The target is a NIPSNAP domain-containing protein from an Actinomycetota bacterium.

Target sequence: MTRIADVDYYEPKPGQAMAMLGQFAEAKALMIKAGASEVVVAQSQGGTSPGTFVFQVQYESGATFGATVDGLTTNQAWMEFWARISENPTATLVRHEMFTGVDI

Starting nanobody, numbered sequentially along the chain: QVQLQESGGGLVQAGGSLRLSCAASGSISNFLATTWYRQAPGKQREWVATMSLTGKTTYASSVEGRFTLSRDNAKNTVYLQMNSLKPEDTAVYYCNLFRYFASYWGQGTQVTVSS

Computed backbone of the complex, before any changes:
Amino acid sequence: MTRIADVDYYEPKPGQAMAMLGQFAEAKALMIKAGASEVVVAQSQGGTSPGTFVFQVQYESGATFGATVDGLTTNQAWMEFWARISENPTATLVRHEMFTGVDI
Amino acid sequence: QVQLQESGGGLVQAGGSLRLSCAASGSISNFLATTWYRQAPGKQREWVATMSLTGKTTYASSVEGRFTLSRDNAKNTVYLQMNSLKPEDTAVYYCNLFRYFASYWGQGTQVTVSS
């Protein structure tokens, strides 16, 4: 199975870091219920974008990723959460990366 | 930063057709879904249709059977084909791209359907 990591880097808007982290916690719970295998939240401490926050959603396979994303289009809890986020954004997307697992 | 530009709106007689385009300045395959909304004067913004990253489409009951989503990933463009238009379809149409915590909107395109 090809594991997937869908990784977003966010910069909180001024004064909004705690609000953003609260939204991350809510989104983590929603994504796990929707089919993600894990959600990792971290803060970059160096490199290209120090201080940005990572929101990484993991999936067991490409098939699970596709099914989860398709399910979001009819997931009422997700759509209600998304409406709130869209009306009162707390963060800016800096970068997105997608990885596939490499077995070694 | 992704920028969206809707186009293809205009004035059309009832029963007619229009094709809206939503062109993105970046890859649309990086987003979880592409969504069309519409807003008539004095009304709340209404969901119209969504295409997921895998291409699955879902429609509001008021437009199902008349509207069709498609996309061209090479051109970073999503299309909304609107057939059998009714005066009730008169609105500004907005496209939206989103990821987990980021939402991008276009400026809107006006569709006016005369009776």
């Amino acid at each position: 199975m090809t594991r997937i990591a869908d990784v977003d880097y966010y910069e909180p808007k001024p004064g909004q870091a705690m609000a953003m982290l609260g939204q991350f916690a809510e989104a983590k719970a929603l994504m796990i219920k929707a089919g993600a295998s894990e959600v990792v939240v971290a803060q970059s401490q160096g490199g290209t974008s120090p201080g940005t926050f990572v929101f990484q959603v993991q999936y067991e396979s490409g098939a699970t990723f596709g099914a989860t994303v398709d399910g979001l289009t009819t997931n009422q809890a997700w759509m209600e959460f998304w409406a709130r986020i869209s009306e009162n954004p707390t963060a800016t997307l800096v970068r997105h990366e997608m990885f596939t697992g490499v077995d070694i | 930063q992704v920028q969206l530009q809707e186009s293809g709106g205009g004035l059309v007689q009832a029963g007619g057709s229009l094709r809206l385009s939503c062109a993105a300045s970046g890859s649309i395959s990086n987003f979880l879904a592409t969504t069309w909304y519409r807003q008539a004067p004095g009304k709340q913004r209404e969901w119209v249709a969504t295409m997921s990253l895998t291409g699955k489409t879902t429609y509001a009951s008021s437009v199902e059977g008349r509207f069709t989503l498609s996309r061209d990933n090479a051109k970073n463009t999503v299309y909304l084909q609107m057939n059998s238009l009714k005066p009730e379809d008169t609105a500004v149409y907005y496209c939206n791209l989103f990821r987990y915590f980021a939402s991008y909107w276009g400026q809107g395109t006006q569709v006016t359907v005369s009776s």

All structures and binding changes here are a model's predictions rather than measurements.

The first round is A102M, in the nanobody's CDR3, where alanine rests against target L93. Against the starting design, the A102M variant loses on predicted affinity. Methionine keeps L93 and also reaches target Y10, A91 and T92, so lost contacts do not explain the result, though the longer chain may fit awkwardly. The starting design remains the parent, the best design so far, on which each swap is made.

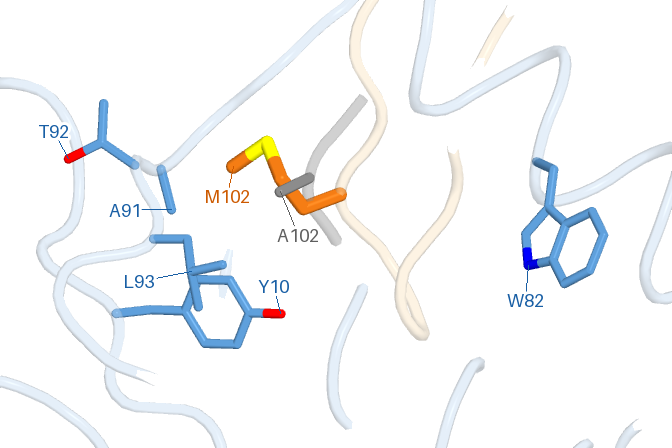
A102M near target Y10, A91, T92 and L93, with the old side chain gray, the new one orange and target residues blue. The close-ups each come from a single predicted structure, whose polar contacts are dashed; a bond that most other predictions lack is treated as absent in the text.

T54L replaces a CDR2 threonine that touches target G66 and hydrogen-bonds to D70 on the same helix. For T54L, the model expects binding to hold. Leucine meets both residues without the hydrogen bond, which suggests that this bond is dispensable. The parent keeps threonine.

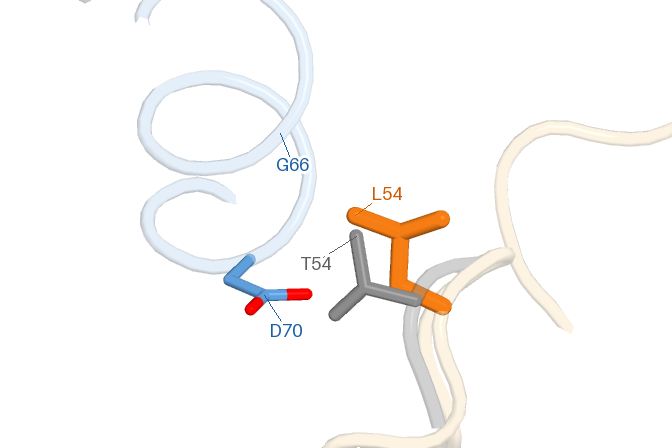
T54L beside target G66 and D70.

R99Q changes a CDR3 arginine that forms salt bridges with target D6 and D8 and lies against H96. Our model estimates that R99Q diminishes binding. Glutamine hydrogen-bonds to D8 and H96 and touches target L93, while binder I28 and S29 pick up contacts. These neutral interactions apparently cannot replace a positive charge facing two aspartates.

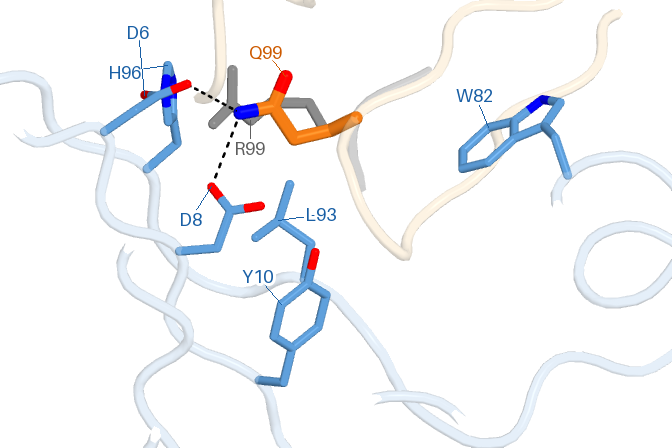
R99Q with target D6, D8, L93 and H96.

R99L puts a branched hydrocarbon in place of the same salt-bridging arginine. The R99L variant shows far poorer predicted binding. Leucine touches target L93 and gains a backbone hydrogen bond with target W82, but the salt bridges are gone. A nonpolar side chain probably leaves the two carboxylates without a suitable partner, and arginine stays.

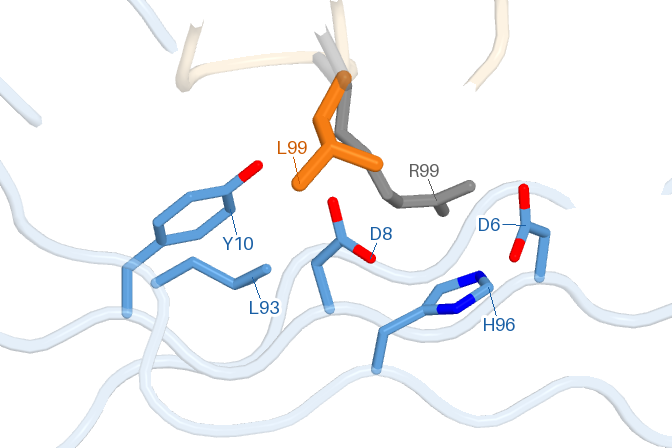
R99L with target D6, D8, L93 and H96.

F101L alters a CDR3 phenylalanine lodged among target Y10, Q23, F24, A27, F55 and F81, with a backbone hydrogen bond to Y10. With F101L, predicted binding improves over the parent. Leucine retains all these contacts, while target L93 trades binder A102 for R99. The contacts give no clear explanation, although a smaller hydrophobe may settle more easily into this aromatic pocket. F101L is carried forward.

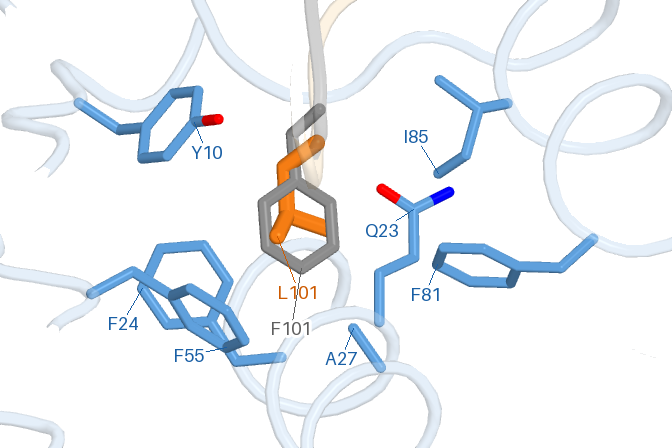
F101L among target Y10, Q23, F24, A27, F55 and F81.

L32D places an acid in CDR1, where leucine only grazes target D6, V69, L72 and W82. Against the parent, the L32D variant loses heavily on predicted affinity. The aspartate sits close to D6, and binder Y100 loses its packing against D6 and its hydrogen bond to target Y59. Repulsion between like charges likely unsettles the neighboring interface.

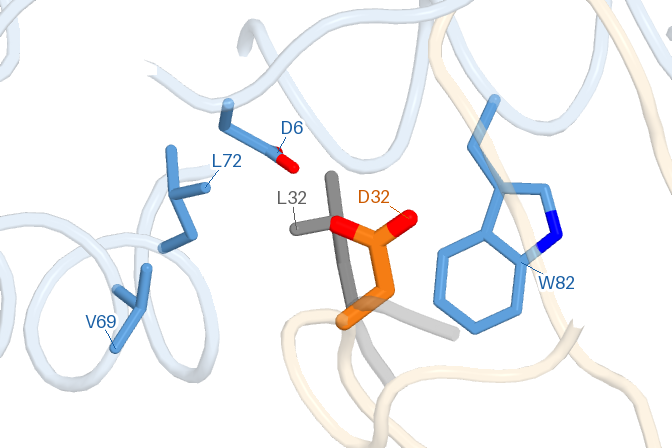
L32D near target D6, V69, L72 and W82.

L53I shifts the branch point of a CDR2 side chain that leans on target F65. For L53I, the model expects binding to stay about level. Isoleucine keeps F65 and adds target V69, so either hydrophobe seems to suit this helical patch. The parent retains leucine.

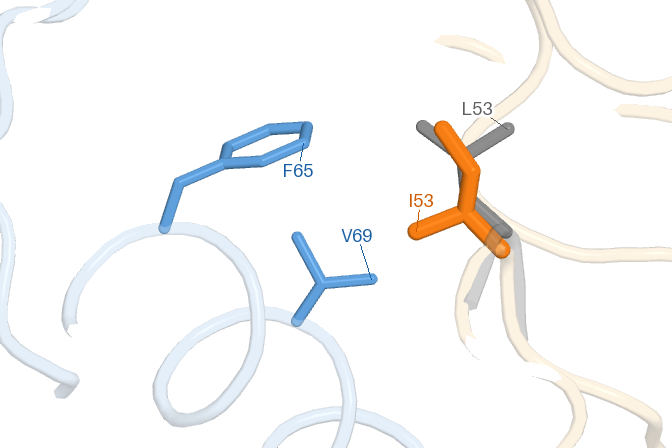
L53I beside target F65 and V69.

R99M returns to the CDR3 arginine, which in this parent pairs with target D6 and D8, touches L93 and hydrogen-bonds to H96. Our model estimates that R99M weakens binding. Methionine still lies against L93 and H96 and makes a backbone hydrogen bond with target W82. Like glutamine and leucine, it forfeits the salt bridges, pointing to charge as the missing feature.

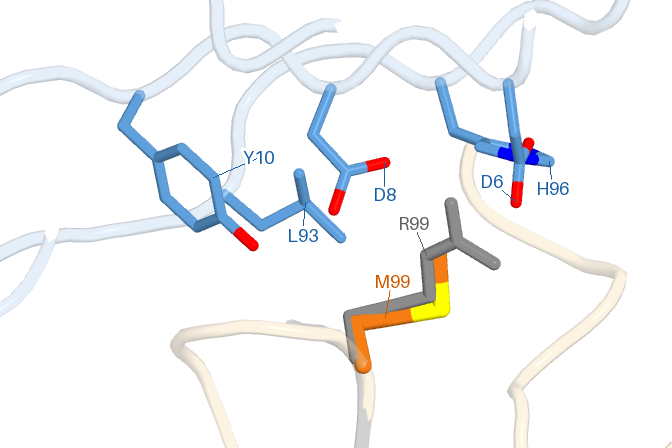
R99M with target D6, D8, L93 and H96.

Y100W enlarges a CDR3 tyrosine that hydrogen-bonds to target D6 and Y59 and nestles against M31, F55 and V57. The Y100W variant shows poorer predicted binding. Tryptophan keeps the hydrophobic partners and reaches target D8, Y10 and W78, but both original hydrogen bonds vanish, and binder L101 loses target A27 and F55. The missing hydroxyl and the extra bulk may both contribute.

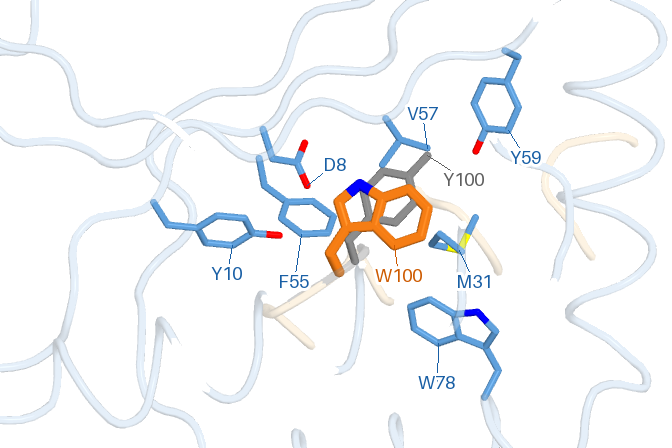
Y100W among target M31, F55, V57, Y59 and W78.

A33Q lengthens a CDR1 alanine that touches target W82. With A33Q, modelled binding improves over the parent. Glutamine hydrogen-bonds to target W78, binder L32 also meets that ring, and binder Y37 and N96 now contact W82. The amide plausibly supplies a polar link that alanine cannot, although binder L101 loses some pocket contacts. A33Q joins F101L in the parent.

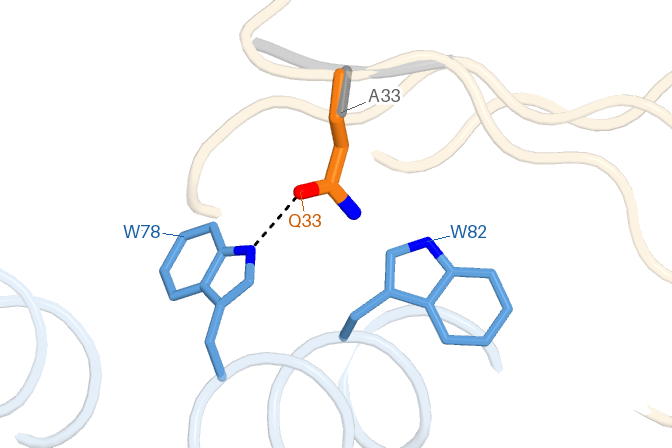
A33Q beside target W78 and W82.

F98K exchanges a CDR3 phenylalanine that lies against target W78, F81, W82 and I85. Against the parent, the F98K variant wins on predicted affinity. Lysine keeps only W82, but binder Q33 gains a hydrogen bond to the backbone of target L72, and binder R99 and L101 regain target L93 and A27, respectively. Removing the ring may let its neighbors seat better. The parent now carries A33Q/F98K/F101L.

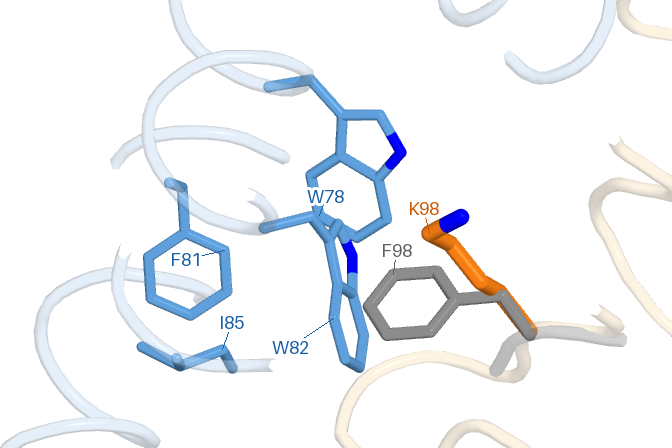
F98K with target W78, F81, W82 and I85.

K56R trades one basic residue for another in CDR2, where lysine rests on target D70. For K56R, the model expects binding to hold. Arginine makes the same contact without forming a salt bridge, so its larger head group appears to add nothing. Lysine stays.

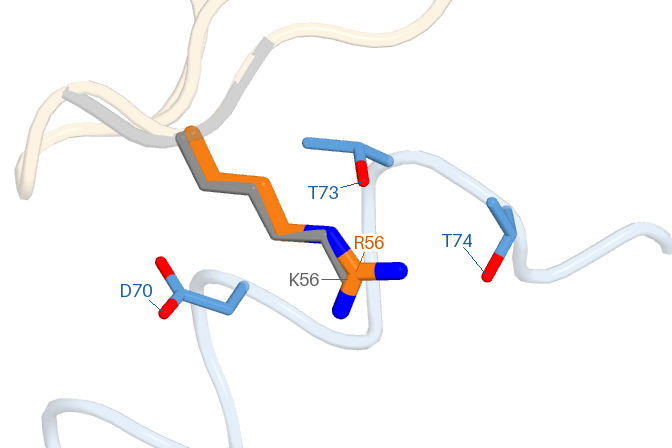
K56R near target D70, T73 and T74.

A102N revisits the CDR3 alanine, which now only brushes target Y10, W82 and L93. Our model estimates that A102N leaves binding essentially unchanged. Asparagine comes against Y10 and L93, but as with methionine, more contact brings no predicted gain. The position seems to offer little reward, and the parent keeps alanine.

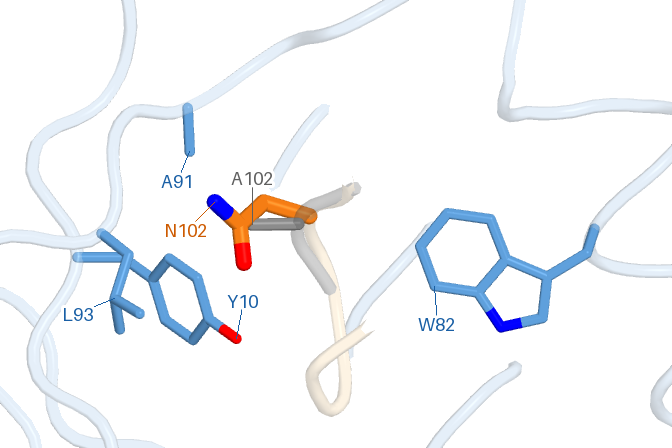
A102N near target Y10, W82 and L93.

Q33R replaces the CDR1 glutamine that hydrogen-bonds to target W78 and the L72 backbone. The Q33R variant shows much poorer predicted binding. Arginine makes neither bond and lies against target M79 and W82 instead, while binder T58 loses its hold on target T73. The side chain is probably too long for the niche that glutamine occupies.

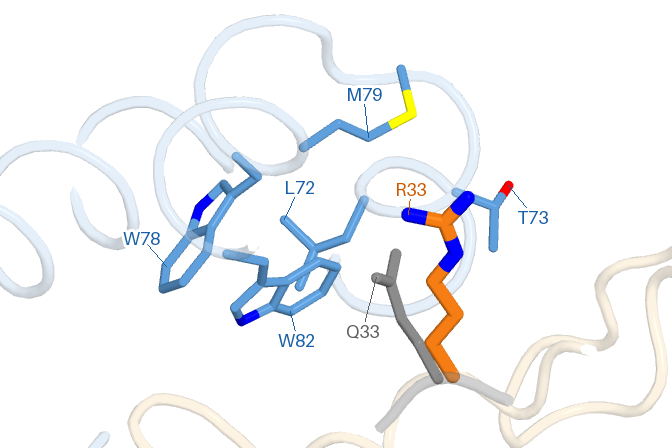
Q33R with target L72, T73, W78, M79 and W82.

L53D introduces a carboxylate where the CDR2 leucine covers target F65. With L53D, predicted binding deteriorates sharply versus the parent. Aspartate finds no lasting partner, and binder N30, Q33 and W47 lose contacts too. Since isoleucine is tolerated, the likely requirement is a nonpolar surface against the phenyl ring.

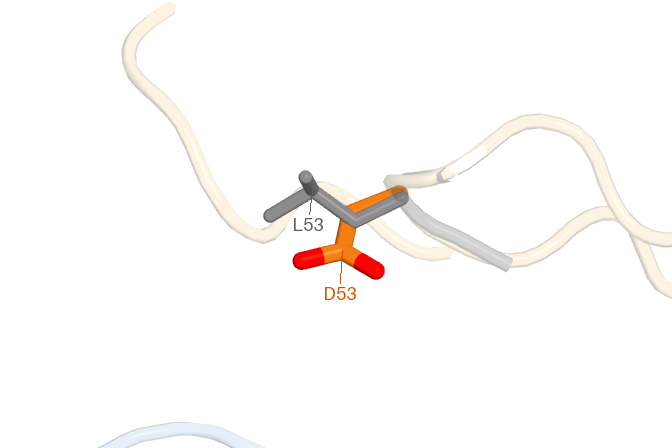
L53D, with the old binder laid onto the new pose and no target residue close enough to draw.

N30L changes a CDR1 asparagine that sits against target H96. Against the parent, the N30L variant ties on predicted affinity. Leucine touches the same histidine, suggesting that this contact does not depend on the amide. The swap is not carried forward.

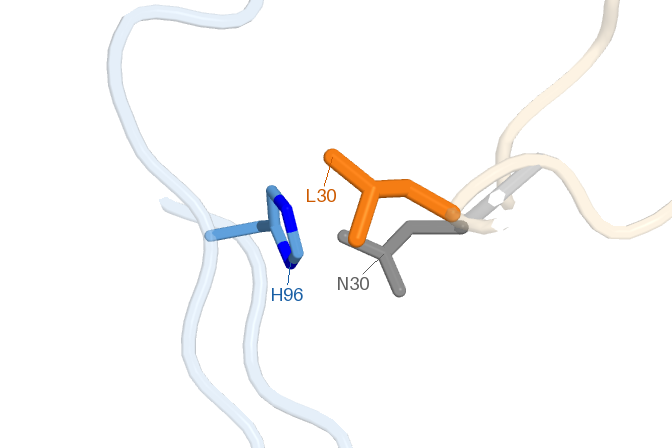
N30L beside target H96.

L101D replaces the CDR3 leucine in the pocket lined by target Y10, Q23, F24, A27, F55 and F81. For L101D, the model expects binding to fall steeply. It cannot place this variant reliably, so the new contacts are unknown. Burying a charge in a site that accepts leucine and phenylalanine would presumably carry a large desolvation cost.

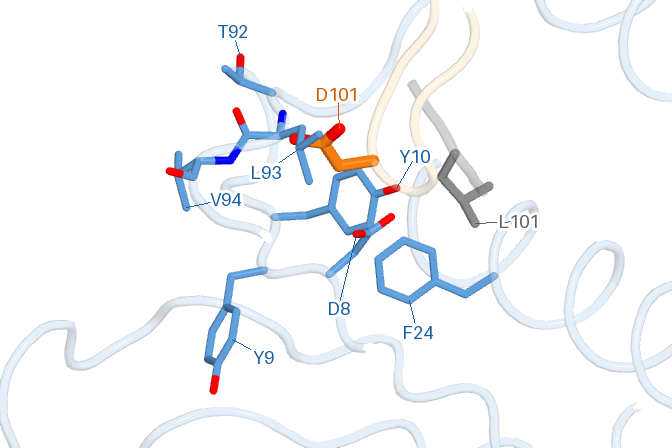
L101D laid onto the parent's pose, near target D8, Y10, F24 and L93.

T58V removes the hydroxyl from a CDR2 threonine that touches target T73 and T74 and hydrogen-bonds to the T73 backbone. Our model estimates that T58V makes little difference to binding. Valine keeps only the packing against T73, so a similar shape may be enough here. The parent retains threonine.

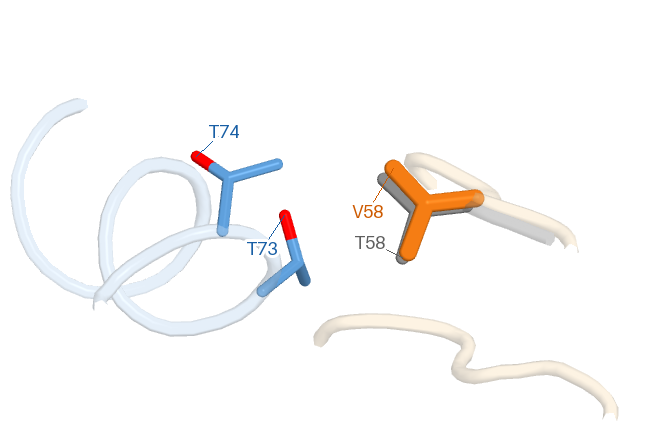
T58V beside target T73 and T74.

S52R substitutes arginine for a CDR2 serine that sits against target D70 and hydrogen-bonds to it. The S52R variant shows far poorer computed binding. Arginine still touches D70 but bonds to target T73 instead. Binder Q33 loses both hydrogen bonds, while binder Q1, S27 and I28 gain contacts along the target strand from T92 to H96. The bulky side chain probably pushes the nanobody into a less favorable position.

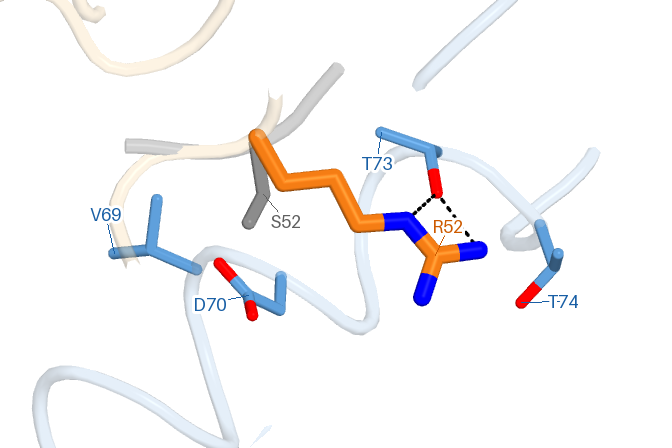
S52R near target V69, D70, T73 and T74.

The best design overall is A33Q/F98K/F101L, which is predicted to bind far better than the starting nanobody and has a confidently modelled interface.

Final sequence: QVQLQESGGGLVQAGGSLRLSCAASGSISNFLQTTWYRQAPGKQREWVATMSLTGKTTYASSVEGRFTLSRDNAKNTVYLQMNSLKPEDTAVYYCNLKRYLASYWGQGTQVTVSS

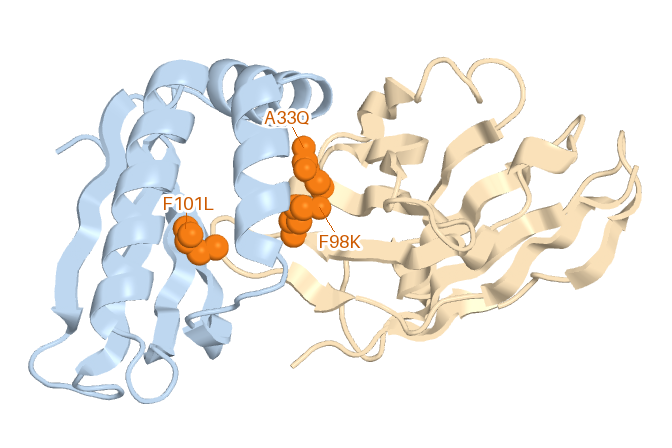
The final complex, with the target pale blue, the binder pale orange and the A33Q/F98K/F101L side chains as orange spheres.

For this target, the predictions favor an interface built around three CDR3 residues. Binder R99 supplies a positive charge for target D6 and D8. Binder Y100 offers a ring to target M31, F55 and V57, along with hydrogen bonds to D6 and Y59. Position 101 needs a hydrophobe for the aromatic pocket, with leucine preferred to phenylalanine.

Along the target's helices, the model favors glutamine at binder position 33, bonding to target L72 and W78, and lysine over phenylalanine at binder position 98. In CDR2 it prefers the small serine to arginine at 52, next to target D70, and a branched hydrophobe at 53, against target F65. Binder positions 30, 54, 56 and 58 tolerate the swaps tried without predicted gain.

The changes to avoid in the binder, by these predictions, are neutral residues at 99, aspartate at 32, 53 or 101, arginine at 33 or 52, tryptophan at 100 and methionine at 102. Matching size and charge to each site appears to matter more than adding contacts.